Reshaping a nanobody against a Rhizobium DUF6894 protein

The surface this nanobody covers runs across the target's strands, along an acidic loop and onto a helix, mixing hydrophobic side chains with carboxylates and exposed backbone. The target is a DUF6894 domain-containing protein from an unclassified Rhizobium, possibly just one domain of it.

Target sequence: MPRYFFDLHRVDSELFDDEGTEFGKPDDAVIEAEVAILEFFVESFKMSKEFDLVGIRICDAAGVLVREVSSRDILANLISPEVISI

Starting nanobody: DVQLVESGGGLVQPGGSLRLSCAYSGSASKVNAIDWYRQAPGKERELVAGISWNSRTNADSTNYADSVKGRFTISRDSAKNTVYLQMNSLKPEDTAVYYCNAHKYSLSSIEDYWGQGTQVTVSS

Computed backbone of the complex, before any changes:
Amino acid sequence: MPRYFFDLHRVDSELFDDEGTEFGKPDDAVIEAEVAILEFFVESFKMSKEFDLVGIRICDAAGVLVREVSSRDILANLISPEVISI
Amino acid sequence: DVQLVESGGGLVQPGGSLRLSCAYSGSASKVNAIDWYRQAPGKERELVAGISWNSRTNADSTNYADSVKGRFTISRDSAKNTVYLQMNSLKPEDTAVYYCNAHKYSLSSIEDYWGQGTQVTVSS
């Protein structure tokens, strides 16, 4: 199975995924990154810490960017009810 | 687990220099970021400098607090599993206990490991 690498983009730093994780398809890796963002957010809240994760960059083994997942987009879509606009 | 040993602290006059060392061991293959923090009496612990490395590209990324830019340099010796903080042009306000903080990152999980701290005192 393909291996994907989940690099963290934080406000003041980067944290790189050296191990990687295997997924059958890219959409499964994207779901995992979305879940990871939520887990980091909950942990920040539980610890009364500033949430500083801007997003996660998903790269393949060749170093090619597959997808970039934004913390803002995920939190806006999953935590707040959407207001229906007319 | 990751074990951290700090060294290099001491008493120094203003304008002097010190080099702190942070040796990491144990599950060191998963450590790819080291930060230096400091805490003066009665103050919150603050980030001083950080270094992260990308083993896939062999690139290091560094960051510094504004108060130490141009005076402090963080560097790494991967053969020795050691990160250094070179502190030049030291000022009395640099007096603090300096802590090494290692990050072990694996998908959605970040584990933090802390050293015991080393005292730096800048005084006449």

Every structure and effect here comes from computation, and none has been measured. Numbering is sequential along each chain, not by an antibody scheme. Substitutions are always in the binder, and each mutant is built on the current lead, the best design so far.

1. The first mutant changes N to M at position 54 in CDR2, where asparagine rests against target F16. In silico, this should sharply lower affinity. No reliable complex emerges, suggesting that the longer, nonpolar methionine fits this loop poorly.

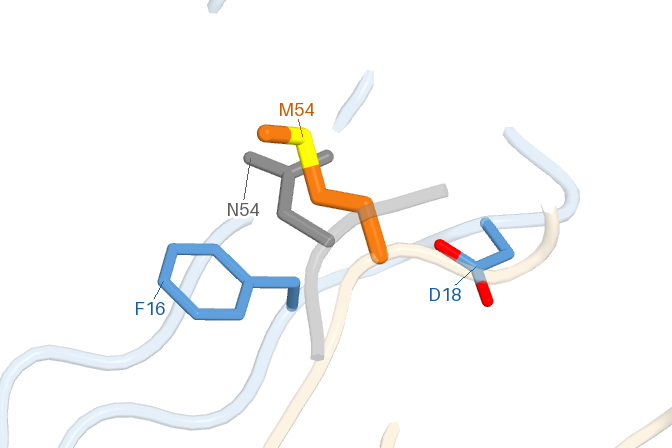
N to M at position 54 on the earlier pose, with the old side chain gray, the new one orange and target F16 and D18 blue. The close-ups each come from a single predicted structure, whose polar contacts are dashed; the discussion ignores those that don't recur across predictions.

2. In CDR3, Y to K at position 105 comes with S to I at position 106. The tyrosine hydrogen-bonds to the target's F6 backbone and lies against L8, L15, F16 and D17, while the serine grazes E19. Judged against the current lead, the predicted hold is far looser. The model finds no dependable placement. Losing the well-connected ring is the likelier cause, but the pair cannot be separated.

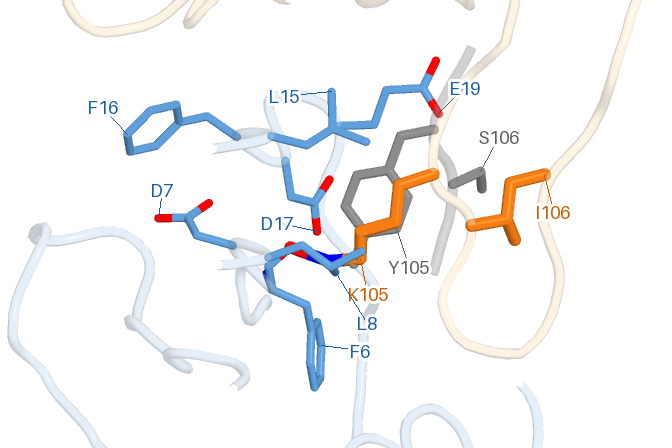
Y to K at position 105 and S to I at position 106, near target F6, L8 and L15 to D17.

3. Next is H to L at position 103, a CDR3 residue that just brushes target L15. If this substitution were made, binding would probably be greatly improved. Leucine only skims target R10, while binder N32 gains contact with L15. These small changes hardly explain the effect, though leucine may help the loops settle. This mutant becomes the current lead.

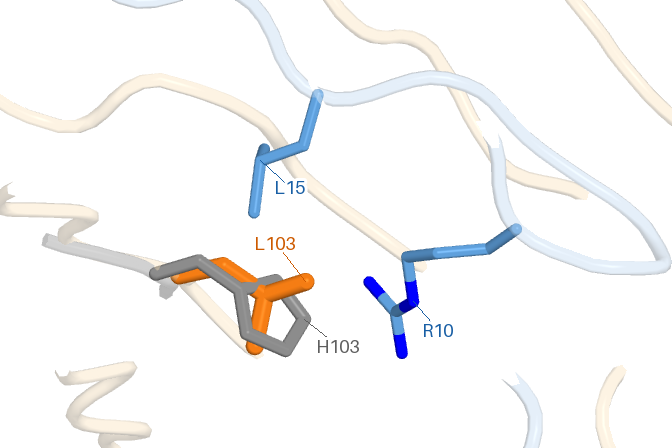
H to L at position 103, with target R10 and L15.

4. A to G at position 33 in CDR1 accompanies S to T at position 109 in CDR3. The old residues lightly touch target L15 and F40, respectively. The pair is computed to lower affinity. The binder shifts, gaining links to target R10 and D18, but its N32 loses L15 and the F16 backbone, and its R56 loses D7. The trade appears unfavorable, though neither substitution can be singled out.

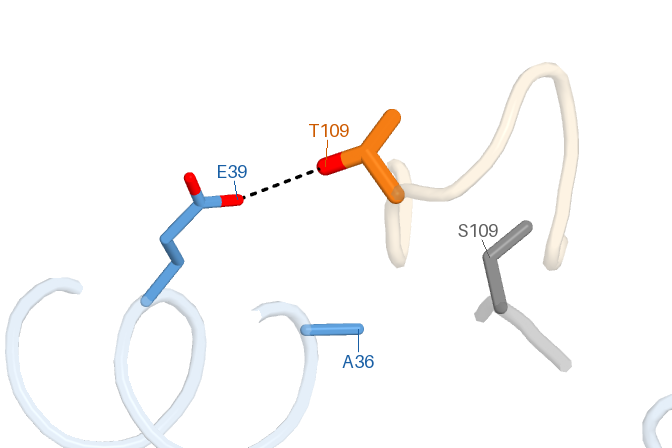
S to T at position 109, with target A36 and E39 and the old binder laid onto the new pose.

5. S to I at position 52 replaces a CDR2 serine that hydrogen-bonds to the target's E14 backbone. The modelled grip is looser than the current lead's. Isoleucine meets target S13 and F16 but cannot make that bond, and binder N32 leaves L15. The site may have little room for bulk.

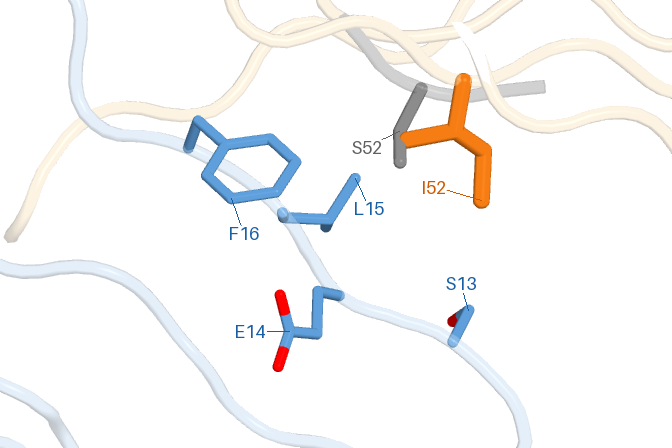
S to I at position 52, with target S13 to F16.

6. R to D at position 56 removes a CDR2 arginine that lies on target F5, forms a salt bridge with D7 and hydrogen-bonds to the D17 backbone. Binding would be expected to suffer badly. No credible pose remains, plausibly because short, negative aspartate can replace none of those interactions and faces an acidic patch.

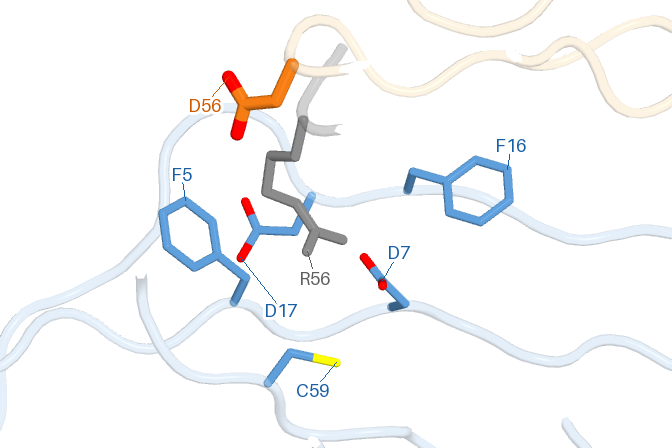
R to D at position 56 on the earlier pose, with target F5, D7, F16 and D17.

7. N to H at position 32 alters a CDR1 residue that touches target L15 and hydrogen-bonds to the F16 backbone. In silico, affinity should fall. Histidine only grazes L15, F16 and D18, and a new bond from binder N63 to the target's D12 backbone does not compensate. The compact amide seems better shaped for this spot.

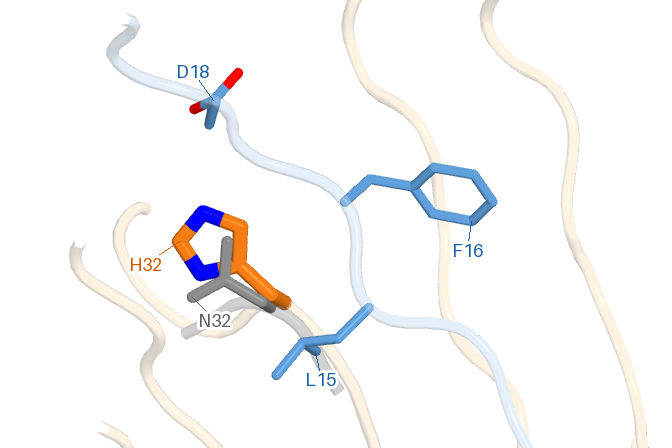
N to H at position 32, with target L15, F16 and D18.

8. S to L at position 52 again replaces the serine bonded to the target's E14 backbone. Beside the current lead, the predicted hold is much weaker. Leucine presses against E14 and F16 without the hydrogen bond. As with isoleucine, extra hydrophobic bulk looks a poor exchange for a small hydroxyl.

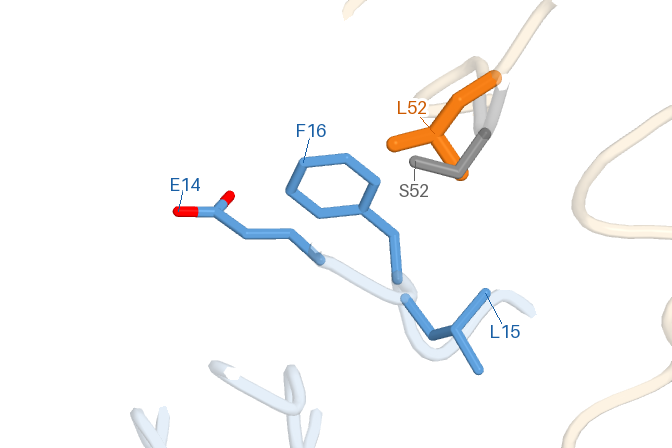
S to L at position 52, with target E14, L15 and F16.

9. This mutant combines S to R at position 52 with Y to H at position 105, whose old residues bond to the target backbone at E14 and F6. Binding would probably be severely compromised. Arginine makes only glancing contacts, histidine keeps the F6 bond but loses F16, and binder N32 leaves L15. Either substitution could be responsible.

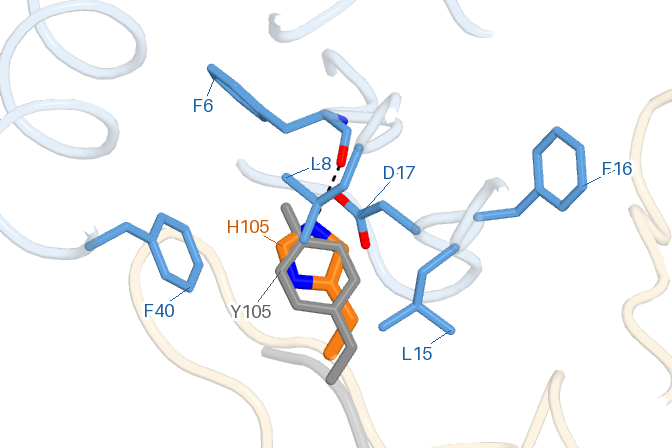
Y to H at position 105, with target F6, L8, L15 to D17 and F40.

10. R to I at position 56 swaps out the arginine that reaches target F5, D7 and D17. The calculation points to a large drop in affinity, with no trustworthy complex. Isoleucine adds no negative charge, so repulsion is not needed to explain trouble here. Arginine's own reach, charge and hydrogen bonding probably matter.

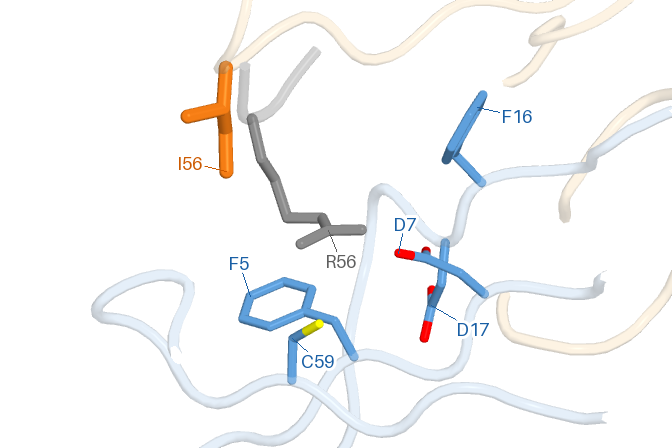
R to I at position 56 on the earlier pose, with target F5, D7, F16 and D17.

11. S to N at position 52 joins Y to K at position 105, replacing the partners of the target's E14 and F6 backbone. Against the current lead, the computed hold is far looser. The binder cannot be placed with confidence. Both mutants carrying K105 end this way, which casts suspicion on the lysine without isolating it.

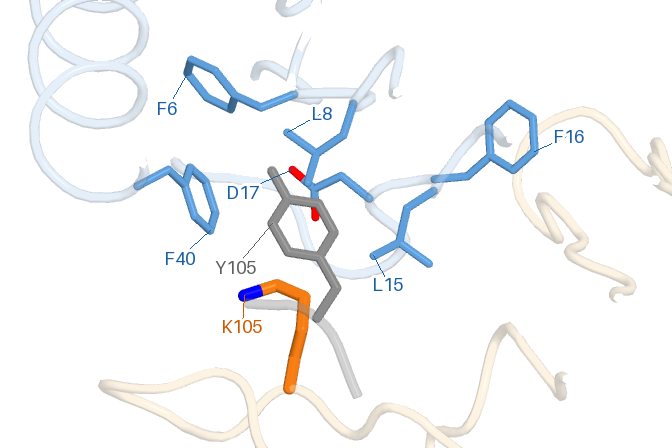
Y to K at position 105 on the earlier pose, with target F6, L8, L15 to D17 and F40.

12. S to K at position 55 in CDR2 comes with Y to I at position 105. The serine hydrogen-bonds to target D18, and the tyrosine spans F6, L8 and L15 to D17. Together they are predicted to weaken binding greatly. Lysine forms a salt bridge with D18, but isoleucine keeps only L8 and L15, so the contacts point toward position 105.

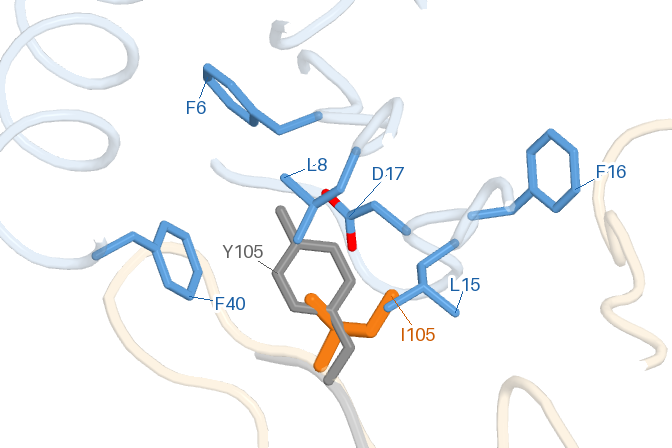
Y to I at position 105, with target F6, L8, L15 to D17 and F40.

13. Y to F at position 105 removes just the hydroxyl from the ring bonded to the target's F6 backbone. In silico, affinity should drop steeply. Phenylalanine still touches F6, L8, L15 and D17, but the hydrogen bond and F16 contact vanish, and binder N32 leaves L15. The hydroxyl likely fixes the ring in place.

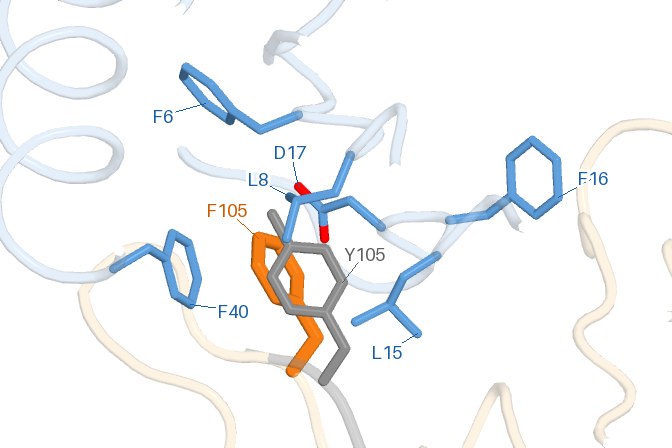
Y to F at position 105, with target F6, L8, L15 to D17 and F40.

14. S to K at position 55 now appears alone, replacing the serine bonded to target D18. The predicted hold is firmer than the current lead's. Lysine lies along D18 and forms a salt bridge, a natural match for this acidic loop. Binder N32 also bonds to D18 and N63 meets D12, while N32 loses L15 and I110 loses L8. The result implicates isoleucine in mutant 12, and this mutant becomes the current lead.

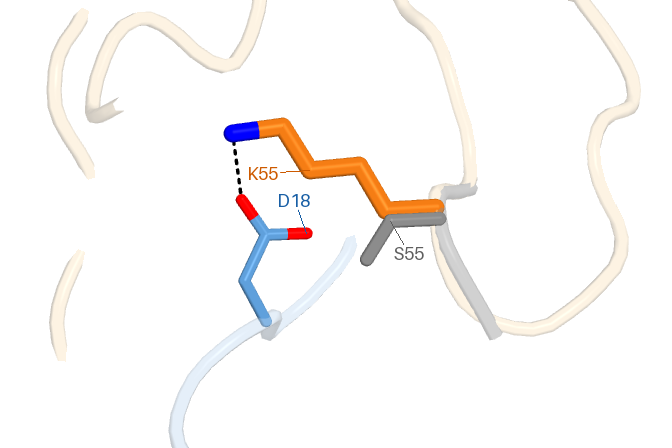
S to K at position 55, with target D18.

15. I to T at position 110 changes a CDR3 residue nestled against target L15 and F40. Binding would probably be compromised. Threonine retains only F40, suggesting that it is too small and polar to cover this hydrophobic patch.

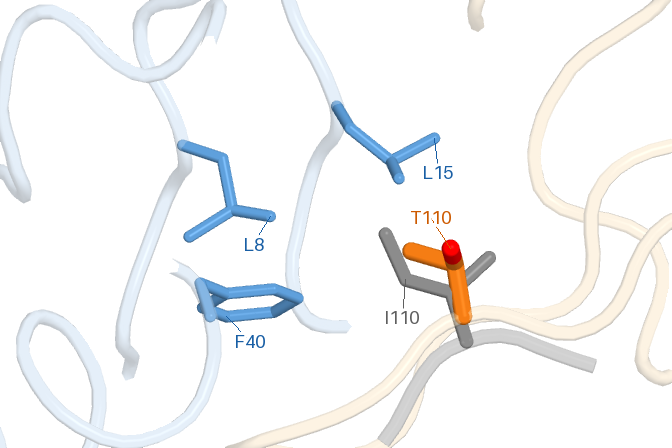
I to T at position 110, with target L8, L15 and F40.

16. S to R at position 52 replaces a serine that here touches target F16 as well as bonding to the E14 backbone. Modelled affinity goes down. Arginine keeps both interactions and adds a bond to S13, but binder framework residues S61 and N63 lose F16 and D12. Its bulk may push its neighbors away.

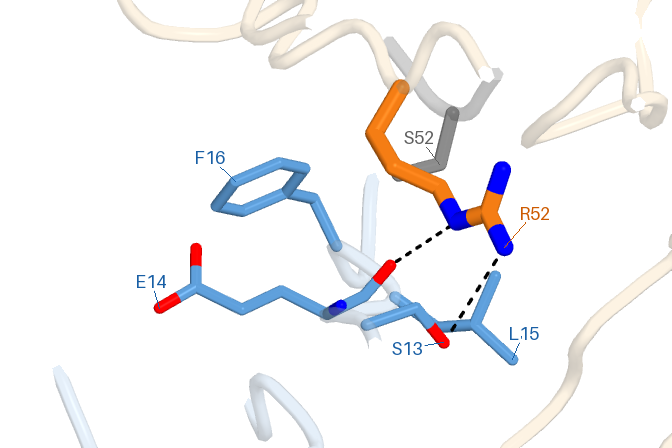
S to R at position 52, with target S13 to F16.

17. S to P at position 108 affects a CDR3 serine that sits against A36 on the target's helix and hydrogen-bonds to E39. Compared with the current lead, the expected grip is far looser. No convincing complex forms. Proline cannot donate a hydrogen bond and may also bend the loop out of shape.

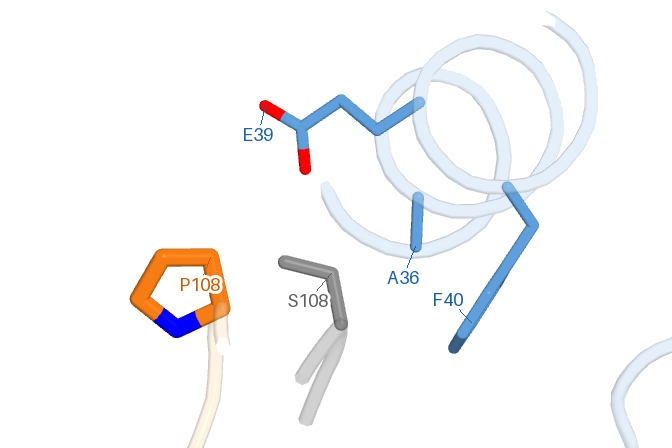
S to P at position 108 on the earlier pose, with target A36, E39 and F40.

18. Y to F at position 105 returns, now alongside K55, with the tyrosine still bonded to target F6 and touching L8 and L15 to D17. Binding would probably be much poorer. Phenylalanine holds only L8 and D17, and binder S108 loses A36 and E39. The hydroxyl seems to matter in both backgrounds.

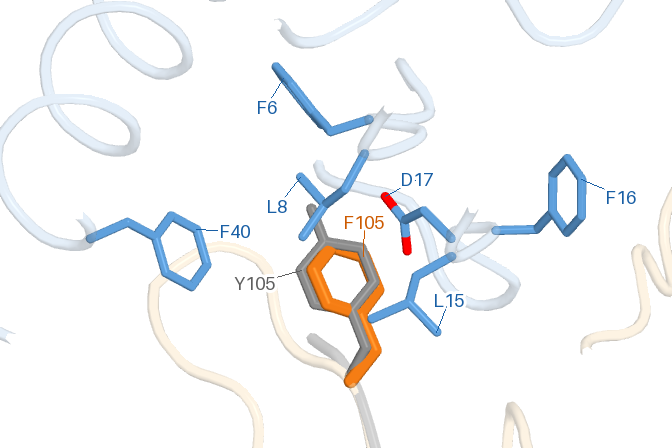
Y to F at position 105, with target F6, L8, L15 to D17 and F40.

19. S to R at position 106 is paired with S to R at position 109. The first serine now hydrogen-bonds to target E19, and the second grazes F40. In silico, the pair should raise affinity. R106 forms salt bridges with D17 and E19 and bonds to the G20 backbone, while R109 still only skims F40. Binder L107 loses F6 and E32. Charge pairing by R106 is the likely benefit, though it is not tested alone. Both substitutions are kept.

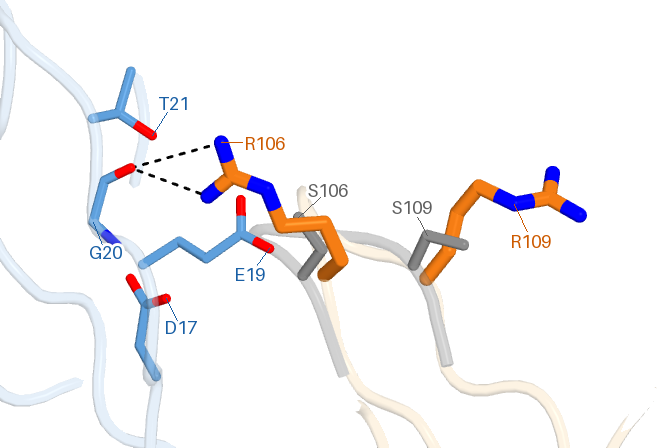
S to R at positions 106 and 109, with target D17, E19, G20 and T21.

The best design overall is mutant 19, carrying L103, K55, R106 and R109. Its interface is modelled with confidence, and it is predicted to bind far better than the starting nanobody.

Final sequence: DVQLVESGGGLVQPGGSLRLSCAYSGSASKVNAIDWYRQAPGKERELVAGISWNKRTNADSTNYADSVKGRFTISRDSAKNTVYLQMNSLKPEDTAVYYCNALKYRLSRIEDYWGQGTQVTVSS

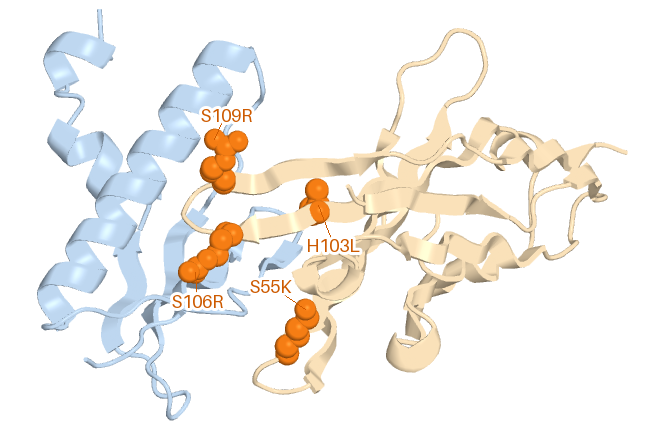
The final complex, with the target pale blue, the binder pale orange and the changed side chains as orange spheres.

For this target, the predictions favor a hydrophobic center secured by hydrogen bonds to backbone. Binder position 105 wants tyrosine, with its ring against target L8, L15 and F16 and its hydroxyl at F6. Position 110 prefers isoleucine to threonine, and position 103 prefers leucine to histidine, for less obvious reasons. Compact polar residues suit the rest: serine at 52 and 108, and asparagine at 32 and 54.

Around that center, the predictions favor long, positive side chains facing the target's carboxylates: binder R56 at D7, K55 at D18 and probably R106 at D17 and E19. They count against enlarging position 52, even with arginine, and against replacing R56, removing the Y105 hydroxyl or putting proline at 108.